# Substitutions in a nanobody directed at an oyster C-type lectin domain protein

The target is a C-type lectin domain-containing protein from oysters (Ostreidae), and the sequence shown may be a single domain of it. The site combines a helix with neighboring loops.

Target sequence: MIKIVIVLVALTTFASTERVCNDGWVPYNNQCYLFSTSADNFANAVAICSGEGSNLVEVRTAEEEAWIWLQSLIRRFKILWIGLTDVVNQNKYVYPSSGRKPIYTNWEKGQPQIGTNEDCAALQSGSRKWHDYPCNRKMHYICKKPAKHYV

The binder is a 122-residue nanobody (VHH). Both chains are numbered sequentially, without an antibody numbering scheme.

Starting binder: QVQLQESGGGLVQPGGSLRLSCSASGSDFRIYAAGWYRQALGKQRELVANISSSGSTDYIDSVKGRFTISRDNAKNMVYLQMNSLKPEDTAVYFCNALVILYEGIPRLALYWGQGTQVTVSS

The two are predicted to dock like this:
């Protein structure tokens, strides 16, 4: 029955949590995350995540980012796309799914670069900071969707 | 509010050619990037080719040199020219497009077509 690590109530909670994400997806905080096995450009990463009923991860909080960062280190991702871009309106970085500005940001000092063709945001694992890059670069990425068992 | 429609599929002999078209229609949008995917019977959908907003293209290895993706921004069309077709190219081919929607808060949205069958058989 299970990959159980011990606590009277946590036993059932852990088993239930693992069953709310499809095989290959990693549960965290009522979300399911899929870590890419290959690198792709930004537009294709968005498309692949959409095909999984999900979004390219849009980083919302420092807590979520810390977890994503640790997961990226475990998988040896040196850089990964995050769902943030100014392709809609130059120099105005927004979440692609909604067009809304992020509240939480973690840009490296001097980033994003204004007036460049680097229109897509990525998290660098070494610095744990955001930079903008040309959207046609190939990087690993993460898809995110709500845990499904509550539909 | 954007619809994508593929056309140009069909039955062709090995070594033959087909040209697939993807027409995007709707109000107040612009195609940012697009791609062609295929799904053979019993297999997962796979990327075939993609084209960026600047016109840069990329292909999977099995189609390089045989397939060409292109776009006509004025007509909102995306094309896949398929030459030297092989039986293993048999699949349903889907286009997608990442578009900028200008209605409301401008944003990116992904749309898929319904697919067109390509069959390569002797």
């Amino acid at each position: 029955m299970i990959k159980i690590v011990i606590v009277l109530v946590a036993l059932t909670t852990f088993a239930s949590t693992e069953r709310v994400c499809n095989d290959g997806w990693v549960p965290y905080n009522n979300q399911c995350y899929l870590f890419s096995t290959s690198a792709d450009n930004f537009a294709n990463a968005v498309a692949i995540c959409s095909g999984e009923g999900s979004n390219l991860v849009e980083v919302r909080t420092a807590e979520e980012e810390a977890w994503i960062w640790l997961q990226s280190l475990i998988r040896r991702f040196k850089i990964l796309w995050i769902g943030l871009t100014d392709v809609v309106n130059q120099n105005k970085y927004v979440y692609p799914s909604s067009g809304r500005k992020p509240i939480y940001t973690n840009w490296e000092k001097g980033q994003p670069q204004i007036g460049t063709n680097e229109d897509c945001a990525a998290l660098q694992s070494g610095s744990r900071k955001w930079h903008d890059y040309p959207c046609n670069r190939k990087m690993h990425y993460i898809c995110k969707k709500p845990a499904k068992h509550y539909v | 509010q954007v619809q994508l429609q593929e056309s140009g599929g069909g039955l062709v002999q090995p070594g033959g050619s087909l040209r697939l078209s993807c027409s995007a229609s709707g109000s107040d949008f612009r195609i940012y990037a697009a791609g062609w995917y295929r799904q053979a019977l019993g297999k997962q959908r796979e990327l075939v080719a993609n084209i960026s907003s600047s016109g840069s293209t990329d292909y999977i290895d099995s189609v390089k040199g045989r397939f060409t993706i292109s776009r006509d921004n004025a007509k909102n069309m995306v094309y896949l020219q398929m030459n030297s077709l092989k039986p293993e190219d048999t699949a349903v081919y889907f286009c997608n497009a990442l578009v900028i929607l200008y209605e409301g808060i401008p944003r990116l949205a992904l749309y898929w077509g319904q697919g067109t069958q390509v069959t390569v058989s002797s």

No experiments underlie these structures or binding outcomes; both are computed predictions. Each mutant is built from, and compared with, the best design so far, called the incumbent. Substitutions always refer to the binder.

## The CDR2 edge

D58->S removes a CDR2 aspartate that forms a salt bridge with target K138. The substitution renders the binder stickier toward the target in the model, and this mutant becomes the incumbent. S58 has no steady contact, while binder I105 gains target R100 and binder R107 gains target S97. The salt bridge appears dispensable, and losing it may let CDR3 settle closer.

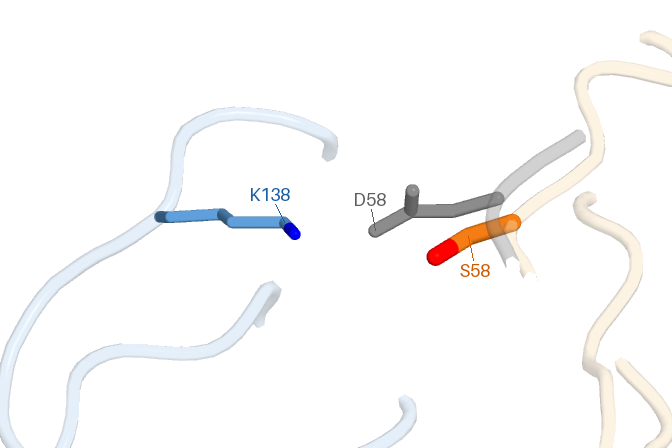
D58->S near target K138, with the old side chain in gray, the new one in orange and the target in blue. Throughout, dashed lines are the polar contacts of just the one model drawn; the text follows the consensus of the predictions, so the two can differ.

## CDR3 and CDR1 across the helix and loops

R107->N, L108->K and L110->F alter CDR3. R107 lies against target S97 and S98, and L110 against A47 and S50. L108 contacts target V87, V88 and P96, with a backbone hydrogen bond to P96. Once these substitutions are made, the predicted interaction is severely undermined. No reliable pose emerges. A charge among the valines is one plausible cause.

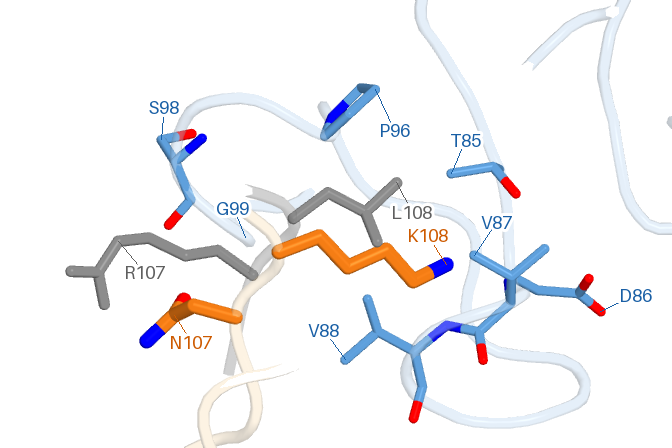
L108->K and R107->N, overlaid on the incumbent's pose near target V87, V88, P96 and S98.

Y32->W, I100->R and L110->P replace a CDR1 contact with target V87 and CDR3 contacts with V88 and with A47 and S50, respectively. With these substitutions, predicted affinity rises sharply, and all three are carried forward. W32 spreads over target F42, A43, V87, E118 and C135 and hydrogen-bonds to E118. Binder R100 forms a salt bridge with E118 and a hydrogen bond to the V87 backbone, while P110 rests on target V46 and S50. Binder S53 also bonds to E118, although L108 loses target V88 and P96. Broader ring burial and polar pairing probably contribute, but their shares cannot be separated.

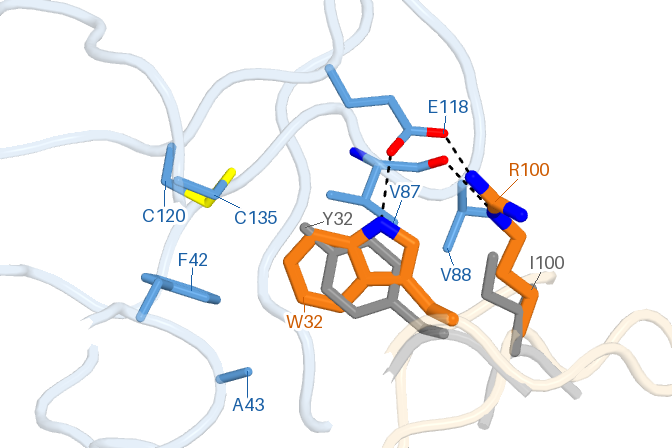
Y32->W and I100->R beside target F42, A43, V87, E118 and C135.

L98->Y, R107->Y and L108->A replace residues touching target A43 and V46, S98, and V87, respectively. The mutant is expected to bind far more loosely than the incumbent. Its placement is uncertain. Tyrosine may crowd the helix, and alanine may leave the valine uncovered.

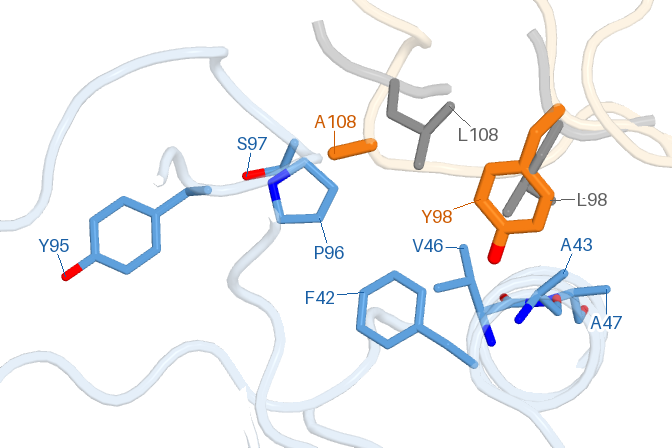
L98->Y and L108->A, overlaid on the incumbent's pose near target A43, V46 and P96.

E103->D shortens a CDR3 residue with no steady target contact. It leaves the modelled binder about as sticky as before and is not retained. D103 also lacks a partner, though binder L108 regains target P96. A conservative change away from the interface evidently matters little.

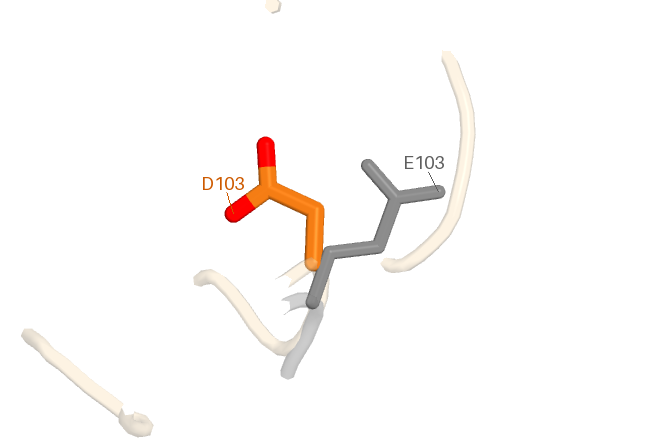
E103->D, with no target residue close enough to be drawn.

A33->Y in CDR1 accompanies P106->H and L108->M. A33 grazes target A43, P106 grazes V88 and G99, and L108 sits against V87. Once these are introduced, the computed interaction is greatly weakened. The binder adopts a different pose, with Y33 on target Y28, W67 and L70, M108 brushing A66, W69 and R128, and H106 unpaired. The original site may lack room for a ring at binder position 33.

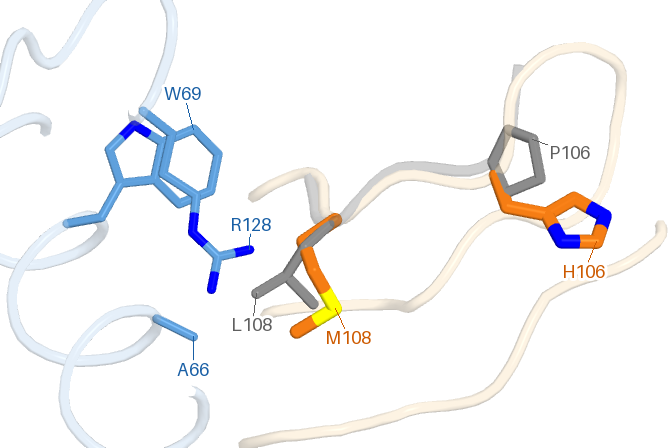
L108->M and P106->H near target A66, W69 and R128, with the old binder overlaid on the new pose.

R107->F replaces the arginine lying against target S98. With this single substitution, predicted affinity falls steeply. F107 still touches S98 and adds G99, and binder R100 and P106 pack against target V88, while I105 loses target R100. These contacts do not explain so large a drop, though the polar loop may suit arginine better than a nonpolar ring.

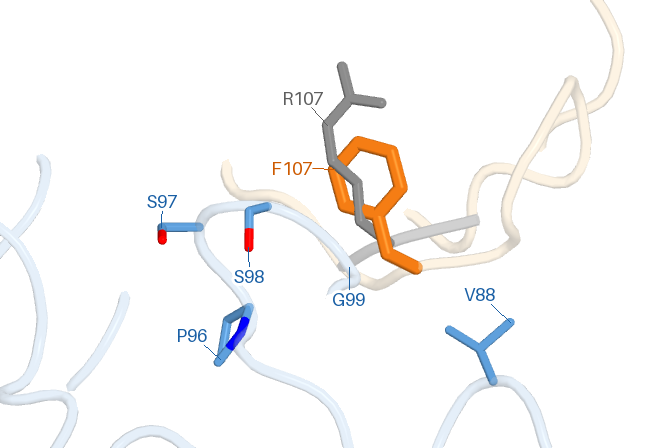
R107->F beside target P96, S97, S98 and G99.

W32->V, L98->I and I105->Y alter the ring over target F42, V87 and E118, the contact with A43 and V46, and the contact with G99 and R100. This mutant is likely a much looser binder than the incumbent, by prediction. It has no dependable pose. Valine can supply neither the breadth nor the hydrogen bond of tryptophan, making it a likely contributor.

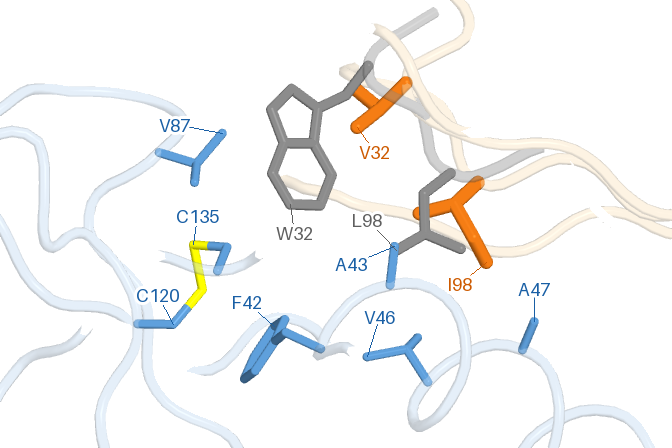
W32->V and L98->I near target F42, A43, V46 and V87.

## The helix face and its flanks

S53->R, N96->E and L98->Y replace a CDR2 hydrogen bond to target E118 and CDR3 contacts with A47 and with A43 and V46. Together they render the modelled binder much less sticky. No convincing pose is found. Charge and bulk may both fit poorly against the small nonpolar side chains of the helix.

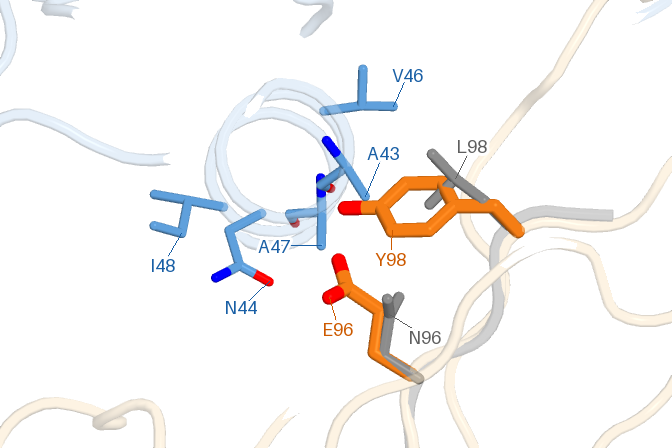
L98->Y and N96->E, overlaid on the incumbent's pose near target A43, V46 and A47.

N50->L, S53->H and I105->R change residues that respectively brush target N41 and N44, bond to E118, and lie on G99 and R100. Once they are made, the predicted interaction is undermined. L50 only grazes N41, and H53 loses the E118 bond. R105 keeps its contacts but brings positive charge close to target R100. Repulsion and the missing bond could both count.

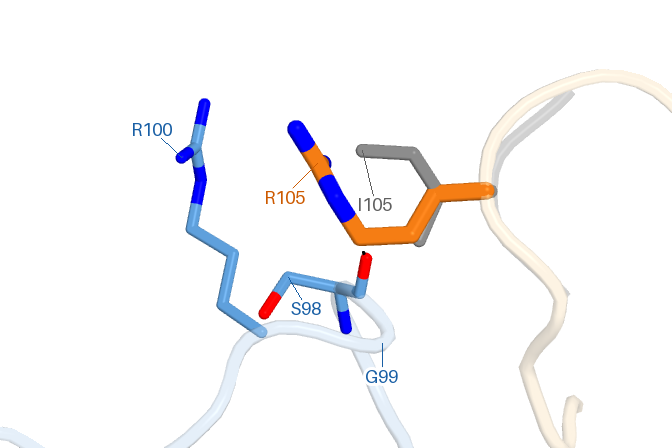
I105->R beside target S98, G99 and R100.

W32->Y, N50->L and P110->E alter the ring contacting target F42, V87 and E118, the light touch on N41 and N44, and the contact with V46 and S50. With this combination, computed affinity falls markedly. The pose is unresolved. The smaller ring presumably covers less surface, and glutamate may be unwelcome beside V46.

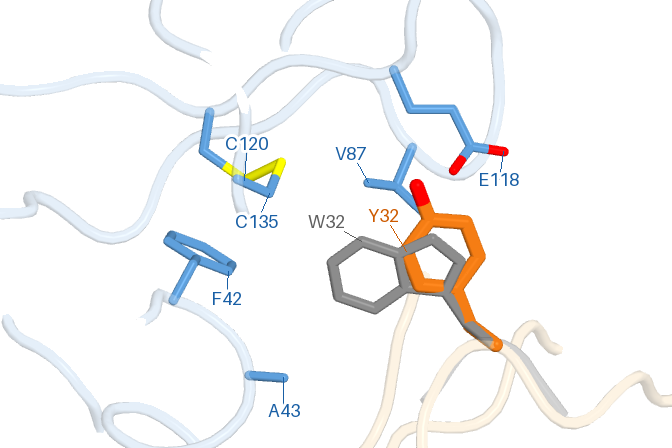
W32->Y, overlaid on the incumbent's pose near target F42, V87, E118 and C135.

N96->V, L98->I and I105->Y replace residues on target A47, on A43 and V46, and on G99 and R100. The mutant is predicted to bind more tightly than the incumbent and replaces it. V96 stays on A47, I98 extends to A47, and Y105 adds a hydrogen bond to target R100. Binder R107 now bonds to the target P96 backbone. Binder R100 and Y102 gain V88, though R100 loses its V87 backbone bond. Branched nonpolar side chains plausibly suit the helix. Two of these substitutions also accompanied W32->V, which further implicates that valine in the earlier decline.

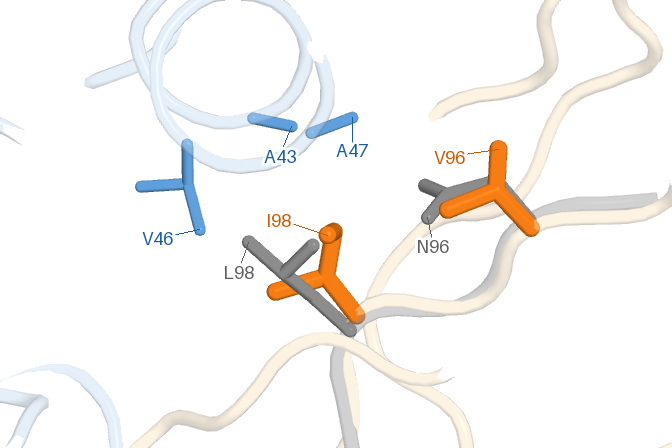
L98->I and N96->V against target A43, V46 and A47.

## The valine loop and its surroundings

Y105->D, R107->N and L108->F replace residues that bond to target R100, bond to the P96 backbone, and nestle among F42, T85, V87 and V88, respectively. They render the binder far less sticky in the model. No pose is well supported. Shorter side chains may fail to reach their partners, and phenylalanine may fit the leucine's space poorly.

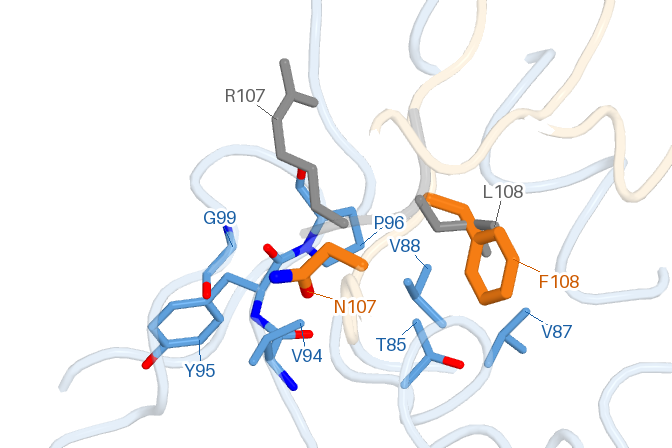
L108->F and R107->N, overlaid on the incumbent's pose near target T85, V87, V88 and P96.

W32->F, V96->F and L108->D alter the contacts with target F42, V87 and E118, with A47, and with the V87 and V88 patch. Once they are in place, the expected interaction is badly undermined. The binder cannot be placed reliably. Phenylalanine cannot hydrogen-bond to E118, and burying aspartate among valines is probably costly.

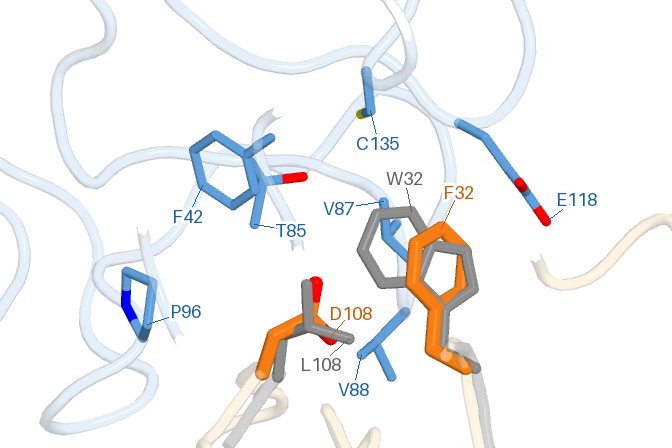
W32->F and L108->D, overlaid on the incumbent's pose near target F42, V87, V88 and E118.

S53->T, Y102->L and P106->T change a hydrogen-bond partner of target E118, a ring on V88, and a proline skimming V88, N89, V94 and G99. With these substitutions, predicted affinity drops substantially. T106 contacts V88, but T53 barely reaches E118 and L102 has no steady partner. Binder R107 loses its P96 bond, while L108 gains one. Removing proline may reshape CDR3, compounding the lost contacts.

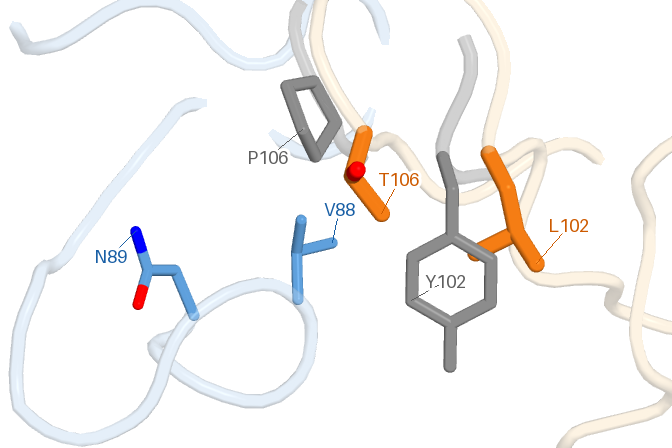
P106->T and Y102->L near target V88 and N89.

N50->K lengthens a CDR2 residue that brushes target N41 and N44. The mutant's predicted binding is on par with the incumbent, which is kept. K50 forms a salt bridge with target D40, and framework Y37 bonds to target N44. However, the W32 hydrogen bond and binder R100 salt bridge to E118 disappear, so gains and losses may cancel.

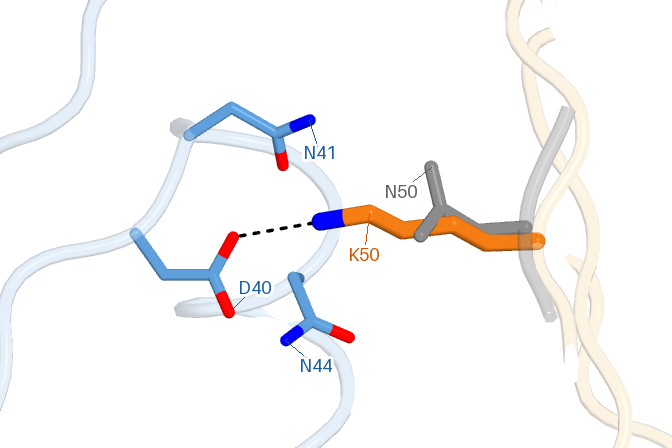
N50->K near target D40, N41 and N44.

W32->F, V96->F and P106->S replace the ring bonded to target E118, the valine on A47, and the proline skimming the V88 loop. They render the binder much less sticky by prediction. Again no reliable pose forms. A similar drop now occurs with L108 intact, casting suspicion on the phenylalanines, though neither is isolated.

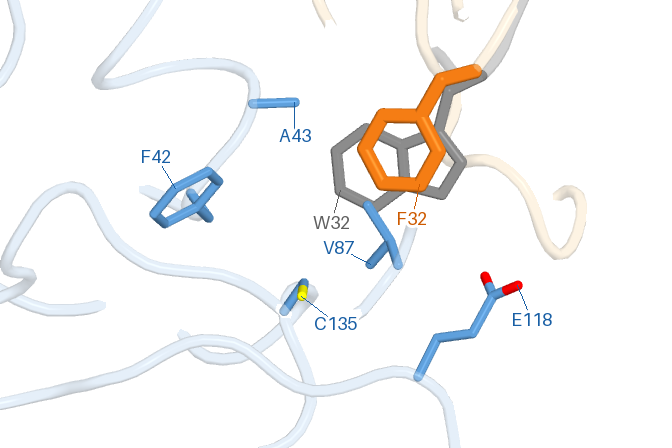
W32->F, overlaid on no other structure, near target F42, A43, V87, E118 and C135.

## Overall design and target preferences

The best design carries Y32->W, D58->S, N96->V, L98->I, I100->R, I105->Y and L110->P. It is predicted to bind far better than the starting nanobody, with a confidently modelled interface.

Final binder: QVQLQESGGGLVQPGGSLRLSCSASGSDFRIWAAGWYRQALGKQRELVANISSSGSTSYIDSVKGRFTISRDNAKNMVYLQMNSLKPEDTAVYFCVAIVRLYEGYPRLAPYWGQGTQVTVSS

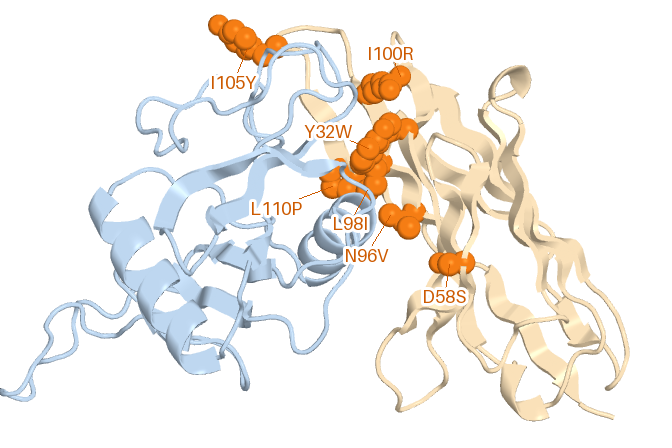
The final complex, with the target in pale blue, the binder in pale orange and side chains that differ from the start as orange spheres.

The predictions favor tryptophan at binder position 32, covering target F42, A43, V87 and C135, with W32, S53 and binder R100 all engaging target E118. Against target A43, V46, A47 and S50, they favor compact nonpolar residues: V96, I98 and P110, flanked by framework Y37 and W112. Binder L108 and Y102 cover the patch around target V88, while Y105 and R107 provide hydrogen bonds along the target's P96 to R100 loop.

The clearest single substitution to avoid is R107->F. Evidence from combined substitutions also argues against smaller residues at binder position 32, rings at 33, 96 or 98, charges at 96, 105, 108 or 110, and replacing S53, P106 or L108. Salt bridges at the edge of the site, to target K138 or D40, bring no predicted advantage.